Target, an alpha-galactosidase NEW3 domain-containing protein: MKTLIAICMMMTLITASGCWSSTSSQGGIVAADETFSITVPSSSTIKQGEVATVAVTLNRGAAFKQDVQVDIKADGISVTPKYIMVKASEKPEAKVQISVAKDAALGDYIVNVKATPATGKSASTACTVKVVSP

Starting binder, a 118-residue nanobody (VHH): EVQLVESGGGVVQPGGSLRLSCAASGFTFSDYNMYWYRQAAGIERELIATIFDDGDTQYVDSVKGRFTISRDNSENTMYLQMNSLRAEDTGLYYCARTKELYNSRLYWGQGTLVTVSS

Folding the sequences together gives this model.
């Protein structure tokens, strides 16, 4: 029940109405059980001049025991923090603040999230931030 | 003037394949990461695949193993090969780039419609 695959299948089955709330990507070492995934909300809507919090979740396969560096990158809107080290012994969730200036251009912005272990493949995903007027 | 023009959409049965193209002009294509988004009726556009300027790729889990993003910098074109299509893949498919190299705001193409139905 606590596997990422089970969660994705249940969310897929439940969301027949087409309401998607997260994106994820898998990394690690191709051998079974040495994998992880990184999950963020698929989108967030933020008014000019406001701040929102976005959760970044690292899901570890049973054999995946490495620390993971998470890099969060965006331009035109501000993200804090830009770097997170998620140690193998830590809870797998971090909060990222996205700040939108009062004069930020309206539109959709990509916020890239890359999770890098010491060995094996990195995983990348993204949140699409829609900046709207107040 | 920057242009992104999608093509290759159509109607296909479940299990079928389609190849989408995004023809780009008006900018140095090889400098930009490129993105495919899709939009099902009544929901926001969702990112499905990325191809970085260095050729690295990223996919959301729901399309991994079925979709392949690629680019041909000599032809200023990005592709999305879609195999093993399912009804939930139905939607409008957009290519995108960031508006500037130093601004994550997206610039969109017009979209190409993919319908998967029996």
């Amino acid at each position: 029940m606590k596997t990422l695959i089970a969660i994705c299948m249940m969310m897929t089955l439940i969301t027949a109405s087409g309401c998607w709330s997260s994106t994820s990507s898998q990394g690690g070492i191709v051998a079974a059980d040495e994998t992880f995934s990184i999950t963020v909300p698929s989108s967030s809507t933020i008014k000019q001049g406001e701040v929102a919090t976005v959760a970044v979740t690292l899901n570890r396969g049973a054999a995946f025991k490495q620390d993971v560096q998470v890099d969060i990158k965006a331009d035109g809107i501000s993200v804090t923090p830009k770097y997170i080290m998620v140690k193998a012994s830590e809870k797998p969730e971090a909060k990222v603040q996205i700040s939108v200036a009062k004069d930020a251009a309206l539109g959709d912005y990509i916020v890239n999230v890359k999770a890098t272990p010491a060995t094996g493949k990195s995983a990348s995903t993204a949140c699409t931030v829609k900046v709207v007027s107040p | 003037e920057v242009q992104l023009v999608e093509s290759g959409g159509g109607v296909v049965q479940p299990g079928g394949s389609l190849r989408l193209s995004c023809a780009a002009s008006g900018f140095t294509f090889s400098d930009y990461n490129m993105y495919w988004y899709r939009q099902a009726a009544g929901i926001e556009r969702e990112l499905i695949a990325t191809i970085f300027d260095d050729g690295d790729t990223q996919y959301v889990d729901s399309v991994k193993g079925r979709f392949t993003i690629s680019r041909d910098n000599s032809e200023n074109t990005m592709y999305l090969q879609m195999n093993s299509l399912r009804a939930e893949d139905t939607g409008l498919y957009y290519c995108a780039r960031t508006k500037e190299l130093y601004n994550s705001r997206l610039y969109w193409g017009q979209g190409t419609l993919v319908t998967v139905s029996s």

The site consists mostly of strands, around target residues Ser22 to Ser25, Asp108 to Lys114 and Ala123 to Lys130, with loop residues such as Asp75, Ala105 and Lys121 alongside. Numbering runs sequentially along each chain and follows no antibody scheme. All structures and binding effects here are predicted by computation, and none is measured in a laboratory. Each trial changes the best binder so far, called the incumbent, and is compared with it.

## Trial 1: p.Arg105Ser

In CDR3, binder Arg105 rests against target Ala105 and Tyr109 and hydrogen-bonds to the backbone of target Leu106. What happens if it becomes serine?

Result: Computed binding drops sharply, and the starting design remains the incumbent. The variant cannot be placed on the target with confidence. Serine is probably too short to cover the surface that arginine reaches.

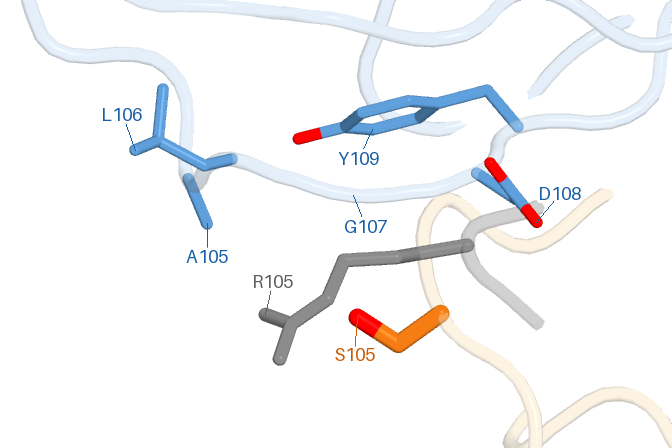
The p.Arg105Ser change, with the old side chain gray, the new one orange and target residues Ala105 to Tyr109 blue. Here and below, any dashes link polar atoms that lie close in one sampled model; only those that persist from model to model count as bonds in the text.

## Trial 2: p.Arg105Phe

How does phenylalanine compare with the same arginine beside target Ala105, Leu106 and Tyr109?

Result: The variant is expected to be a much weaker binder, so Arg105 stays. The ring lies against target Ala105, Leu106, Gly107 and Tyr109 but makes no hydrogen bond. Bulk alone seems insufficient, and arginine's flexibility or charged tip may matter.

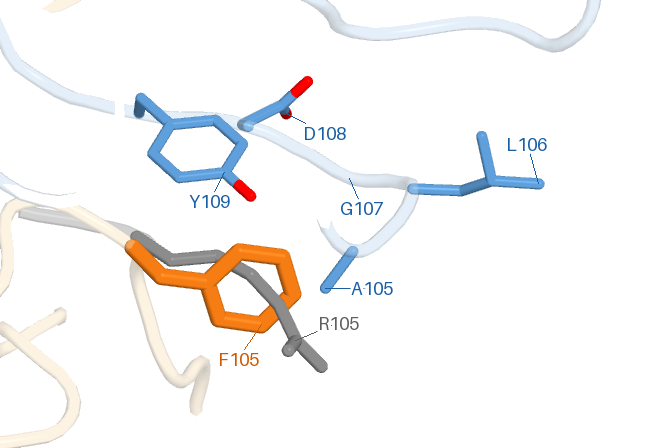
The p.Arg105Phe change with target residues Ala105 to Tyr109.

## Trial 3: p.Leu106Arg

Binder Leu106, in CDR3, contacts target Asp108 and Ile110 and shares a backbone hydrogen bond with that aspartate. What does arginine do here?

Result: Computed binding falls steeply, and the change is dropped. No reliable pose emerges. Although arginine could in principle pair with target Asp108, its charge probably suits the nonpolar surface of target Ile110 poorly.

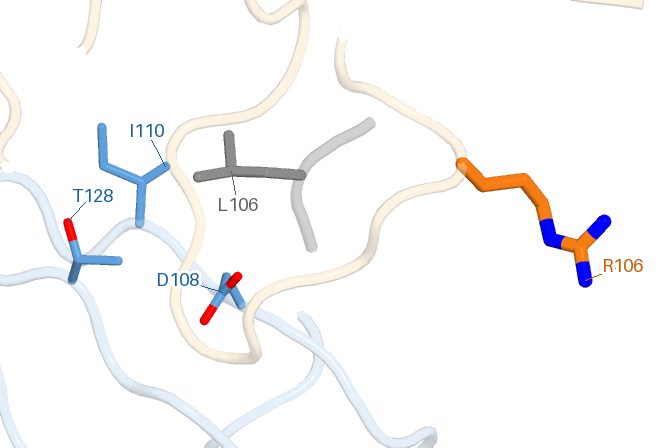
The p.Leu106Arg variant laid onto the earlier pose, with target Asp108, Ile110 and Thr128.

## Trial 4: p.Lys99Ile

Binder Lys99, also in CDR3, has no consistent contact with the target. What follows from replacing it with isoleucine?

Result: Computed binding goes up, and the variant becomes the incumbent. Ile99 has no consistent contact either, and binder Arg105 loses its hydrogen bond to target Leu106. The contacts do not explain the gain, though an effect on the loop's shape is possible.

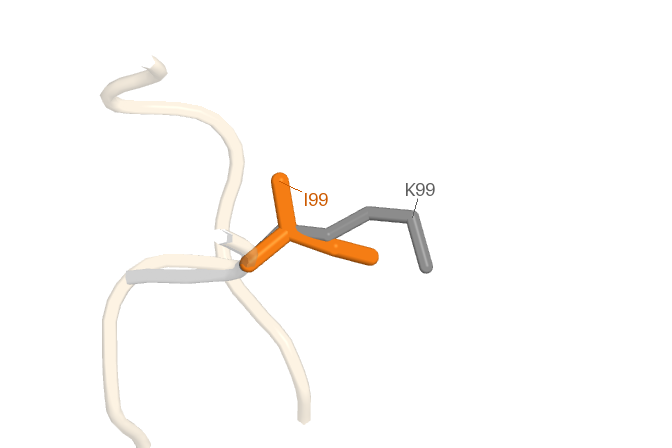
The p.Lys99Ile change, with no target residue near enough to draw.

## Trial 5: p.Asn103Ser

Binder Asn103, in CDR3, only grazes target Asp75, Gly76 and Tyr109. How does serine fare in its place?

Result: This design is expected to be a stronger binder and takes over as the incumbent. Ser103 brushes target Asp75 and Ile110. In the binder's framework, Glu44 gains packing against target Lys130, and the Arg45 backbone gains a hydrogen bond to it. Meanwhile, CDR3 loses backbone hydrogen bonds with target Asp75 and Asp108. A smaller side chain may let the binder settle more favorably across the site.

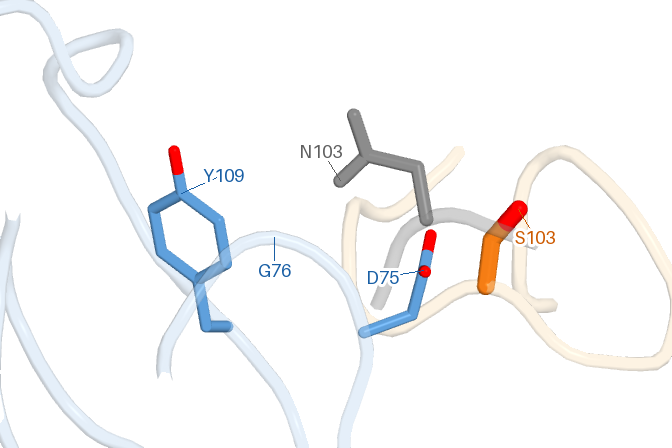
The p.Asn103Ser change with target Asp75, Gly76 and Tyr109.

## Trial 6: p.Asp56Tyr

In CDR2, binder Asp56 forms a salt bridge with target Lys121. What is the effect of tyrosine here?

Result: A much weaker binder is predicted, and the incumbent stands. The pose shifts, with Tyr56 lying against target Ser24 and hydrogen-bonding to its backbone. New hydrogen bonds form elsewhere, but those from binder Tyr35 to target Asn112 and from binder Tyr37 to target Thr128 disappear. The lost charge pair probably helps hold the binder in position.

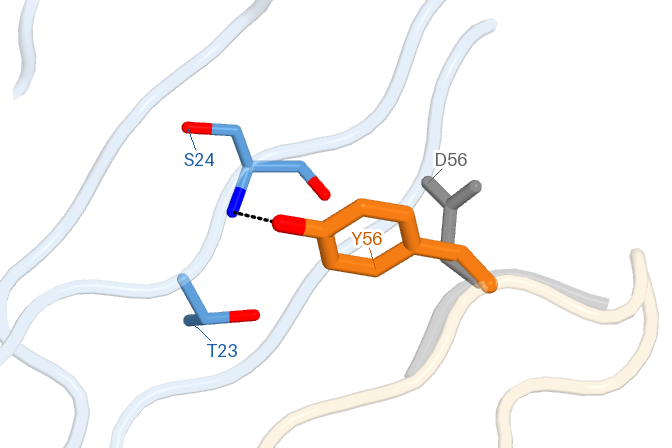
The p.Asp56Tyr change with target Thr23 and Ser24, the old binder laid onto the new pose.

## Trial 7: p.Tyr59Glu

Binder Tyr59, in CDR2, pairs backbone to backbone with target Ser24. What happens when its side chain becomes glutamate?

Result: Computed binding goes down, so Tyr59 is kept. Glu59 only skims target Thr23, and the backbone pairing is gone. Nearby hydrogen bonds rearrange, and the one from binder Thr57 to target Ser25 is lost. The tyrosine ring may support the local shape that aligns these backbones.

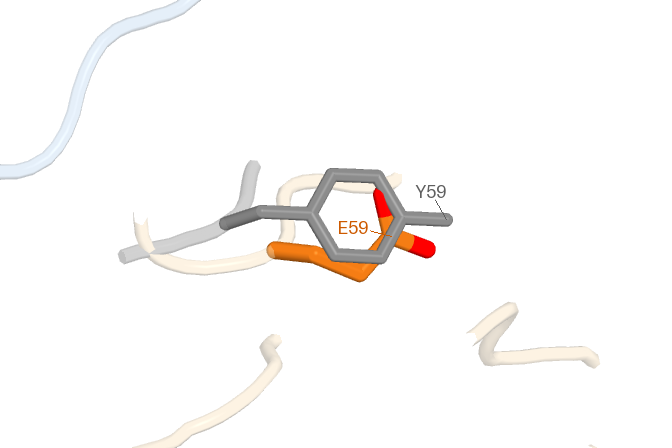
The p.Tyr59Glu change, with no target residue close enough to show.

## Trial 8: p.Arg105Leu

In the incumbent, binder Arg105 leans on target Tyr109 and again hydrogen-bonds to the backbone of target Leu106. How does leucine compare?

Result: The variant is expected to be a weaker binder and is set aside. Leu105 contacts target Gly107 and Tyr109 without that hydrogen bond, while binder Leu106 regains its contacts with target Asp108. All three replacements suggest a preference for arginine's long, charged side chain. The hydrogen bond is unlikely to be the whole reason, since trial 4 improves while losing it.

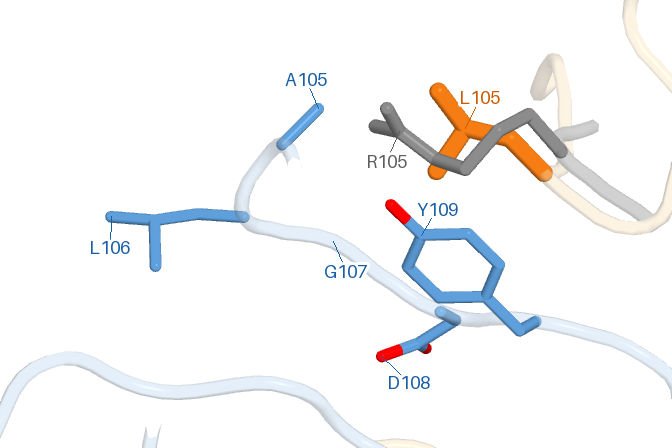
The p.Arg105Leu change with target residues Ala105 to Tyr109.

## Trial 9: p.Tyr35Leu

Binder Tyr35, in CDR1, presses against target Ile110 and hydrogen-bonds to target Asn112. What does leucine do at this position?

Result: Computed binding goes far down, leaving the incumbent in place. The variant has no dependable pose. Leucine is shorter and lacks a hydroxyl, so it probably cannot serve both the nonpolar and the polar partner.

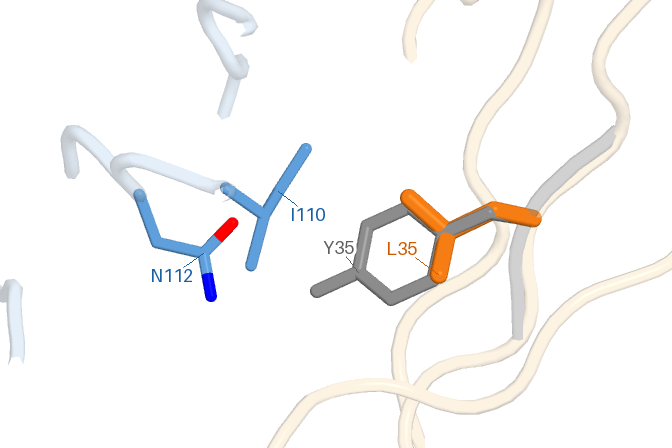
The p.Tyr35Leu variant laid onto the earlier pose, with target Ile110 and Asn112.

## Trial 10: p.Gln58Tyr

Binder Gln58, in CDR2, sits against target Thr23 and Thr125 and hydrogen-bonds to the latter. What if it becomes tyrosine?

Result: A weaker binder is expected, and the change is not kept. Tyr58 lies along target Ser122, Ala123 and Ser124 in a shifted pose. Contacts form with target Ser24 and Ser25, but hydrogen bonds to target Asn112 and Lys130 are lost. The ring may be too bulky for the space that glutamine occupies.

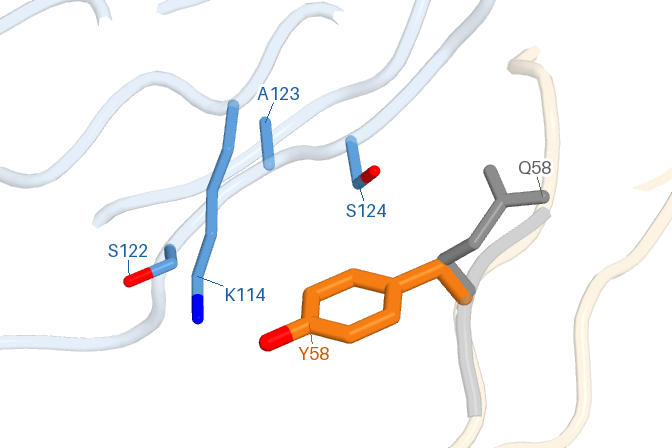
The p.Gln58Tyr change with target Lys114 and Ser122 to Ser124, the old binder laid onto the new pose.

## Trial 11: p.Gln58Ser

What if the same glutamine, touching target Thr23 and Thr125, becomes serine?

Result: Computed binding rises, making this the incumbent. Ser58 still contacts target Thr125, though without the hydrogen bond, and binder Asp56 gains a hydrogen bond to target Ser124. A small residue probably lets CDR2 fit more closely against this strand.

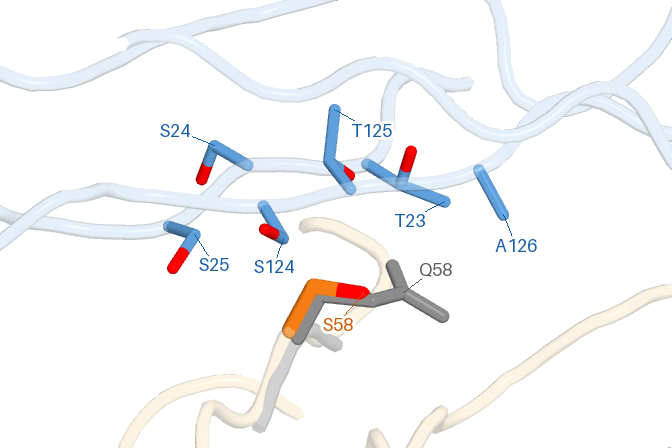
The p.Gln58Ser change with target Thr23 to Ser25 and Ser124 to Ala126.

## Trial 12: p.Asn33Ser

Binder Asn33, in CDR1, makes only glancing contact with target Asn112. What is the effect of serine?

Result: Computed binding is about the same, and the incumbent keeps Asn33. Ser33 has no persistent contact with the target, which suggests that the original touch contributes little.

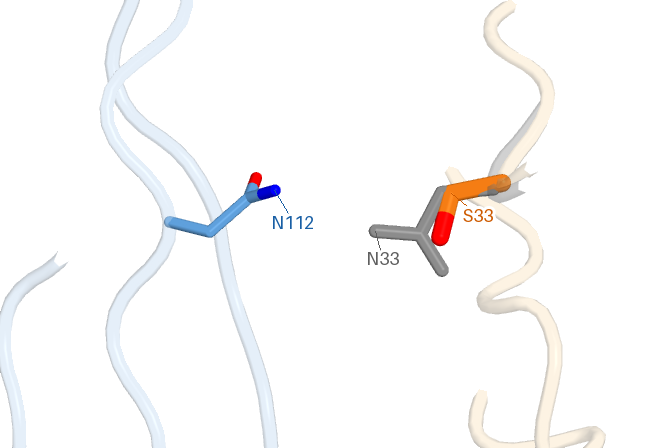
The p.Asn33Ser change with target Asn112.

## Trial 13: p.Ser104Tyr

Binder Ser104, in CDR3, nestles among target Asp75, Tyr109 and Ile110. Its hydroxyl hydrogen-bonds to the backbones of that aspartate and isoleucine, and its own backbone pairs with the isoleucine's. How does tyrosine fare?

Result: The design is expected to be a far weaker binder, so Ser104 stays. Tyr104 rests on target Ala105 and Tyr109 and makes none of those hydrogen bonds. Its hydroxyl probably lies too far from the main chain to stand in for serine's.

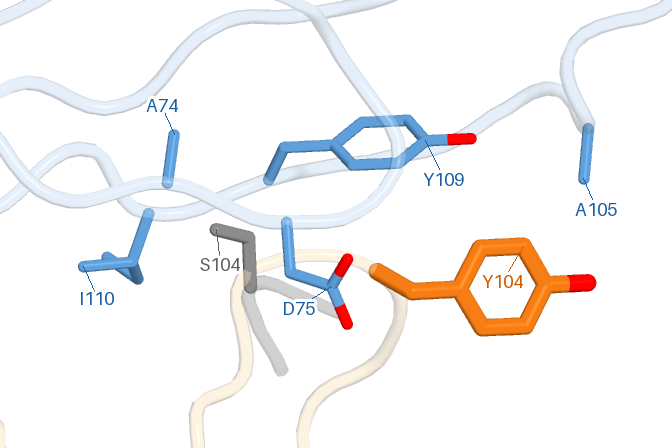
The p.Ser104Tyr change with target Ala74, Asp75, Ala105, Tyr109 and Ile110.

## Trial 14: p.Ser58Phe

Binder Ser58 now touches target Thr125. What does phenylalanine do in its place?

Result: Computed binding declines sharply, and the incumbent holds. Phe58 meets target Ser124 as the pose moves. CDR3 gains some contacts, but hydrogen bonds to target Asn112 and Lys130 vanish, as they do with tyrosine here. Both rings appear to push the binder out of alignment.

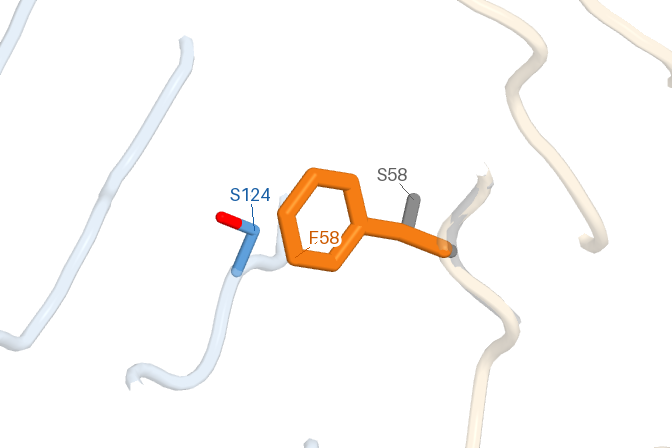
The p.Ser58Phe change with target Ser124, the old binder laid onto the new pose.

## Trial 15: p.Ser103Gly

Binder Ser103 lightly touches target Asp75 and Ile110. What happens when glycine removes its side chain?

Result: Predicted binding is essentially unchanged, and Ser103 remains. Gly103 just brushes target Asp75. This suggests that the gain in trial 5 owes more to removing asparagine than to adding a hydroxyl.

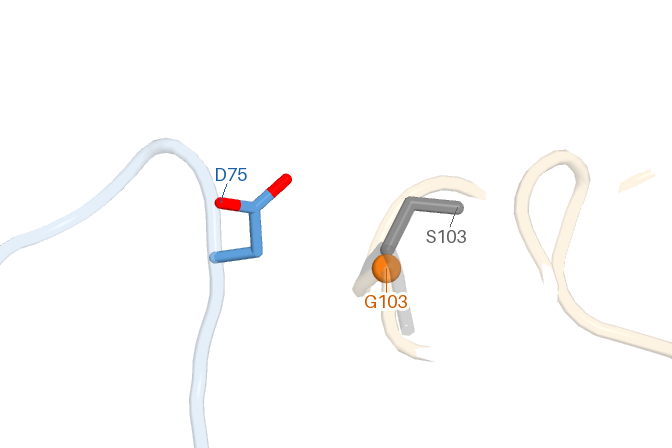
The p.Ser103Gly change with target Asp75.

## Trial 16: p.Tyr35Leu

Binder Tyr35 still contacts target Ile110 and hydrogen-bonds to target Asn112. How does leucine fare now that the binder carries Ser58?

Result: A much weaker binder is again expected, and Tyr35 is retained. Leu35 does reach target Ile110, but the hydrogen bond is absent. Nonpolar contact alone seems inadequate, although this change cannot separate the loss of the hydroxyl from the loss of the ring.

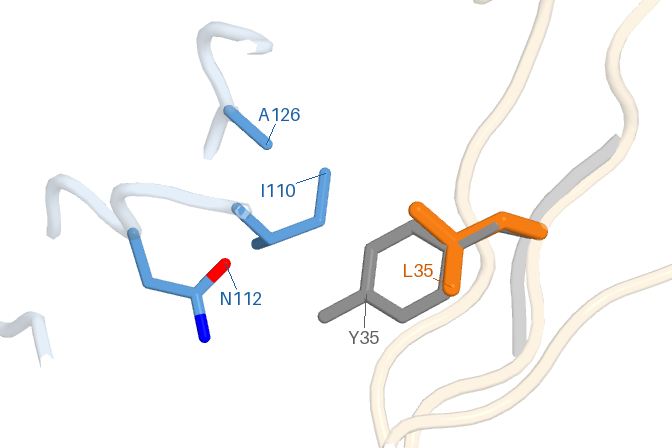
The p.Tyr35Leu change with target Ile110, Asn112 and Ala126.

## The best design

The best design is the incumbent from trial 11, carrying p.Gln58Ser + p.Lys99Ile + p.Asn103Ser. It is expected to be a far stronger binder than the starting design, and its interface is predicted with confidence.

Final sequence: EVQLVESGGGVVQPGGSLRLSCAASGFTFSDYNMYWYRQAAGIERELIATIFDDGDTSYVDSVKGRFTISRDNSENTMYLQMNSLRAEDTGLYYCARTIELYSSRLYWGQGTLVTVSS

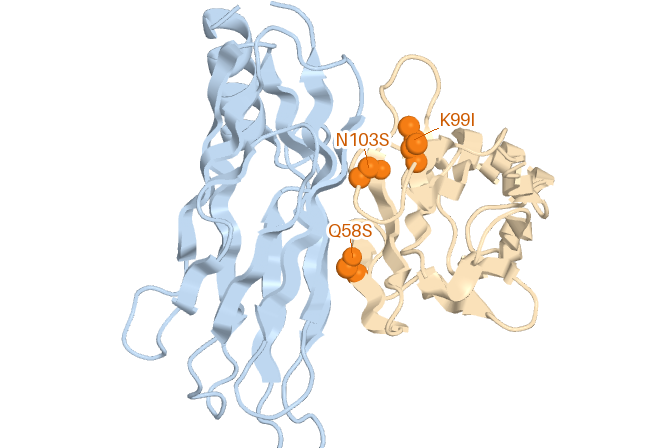
The whole final complex, with the target pale blue, the binder pale orange and the side chains that differ from the start as orange spheres.

## What this target wants from a binder

In CDR3, the predictions favor a small hydrogen-bonding serine at binder position 104, an arginine at 105 lying on target Tyr109, and a nonpolar leucine at 106 against target Ile110. In CDR1, they favor Tyr35, which reaches both target Ile110 and Asn112. In CDR2, they favor an acidic Asp56 opposite target Lys121, a small residue at 58 against target Thr125, and Tyr59, whose backbone pairs with target Ser24.

Other modelled contacts go untested. These include salt bridges from binder Glu44 and Asp54 to target Lys130 and Lys114, respectively, and packing by binder Tyr37, Leu47, Phe52 and Trp108.

Away from the main contacts, the predictions prefer isoleucine to lysine at binder position 99, accept serine or glycine at 103, and accept asparagine or serine at 33. They argue against aromatic rings at 56, 58, 104 and 105, serine or leucine at 105, arginine at 106, glutamate at 59 and leucine at 35.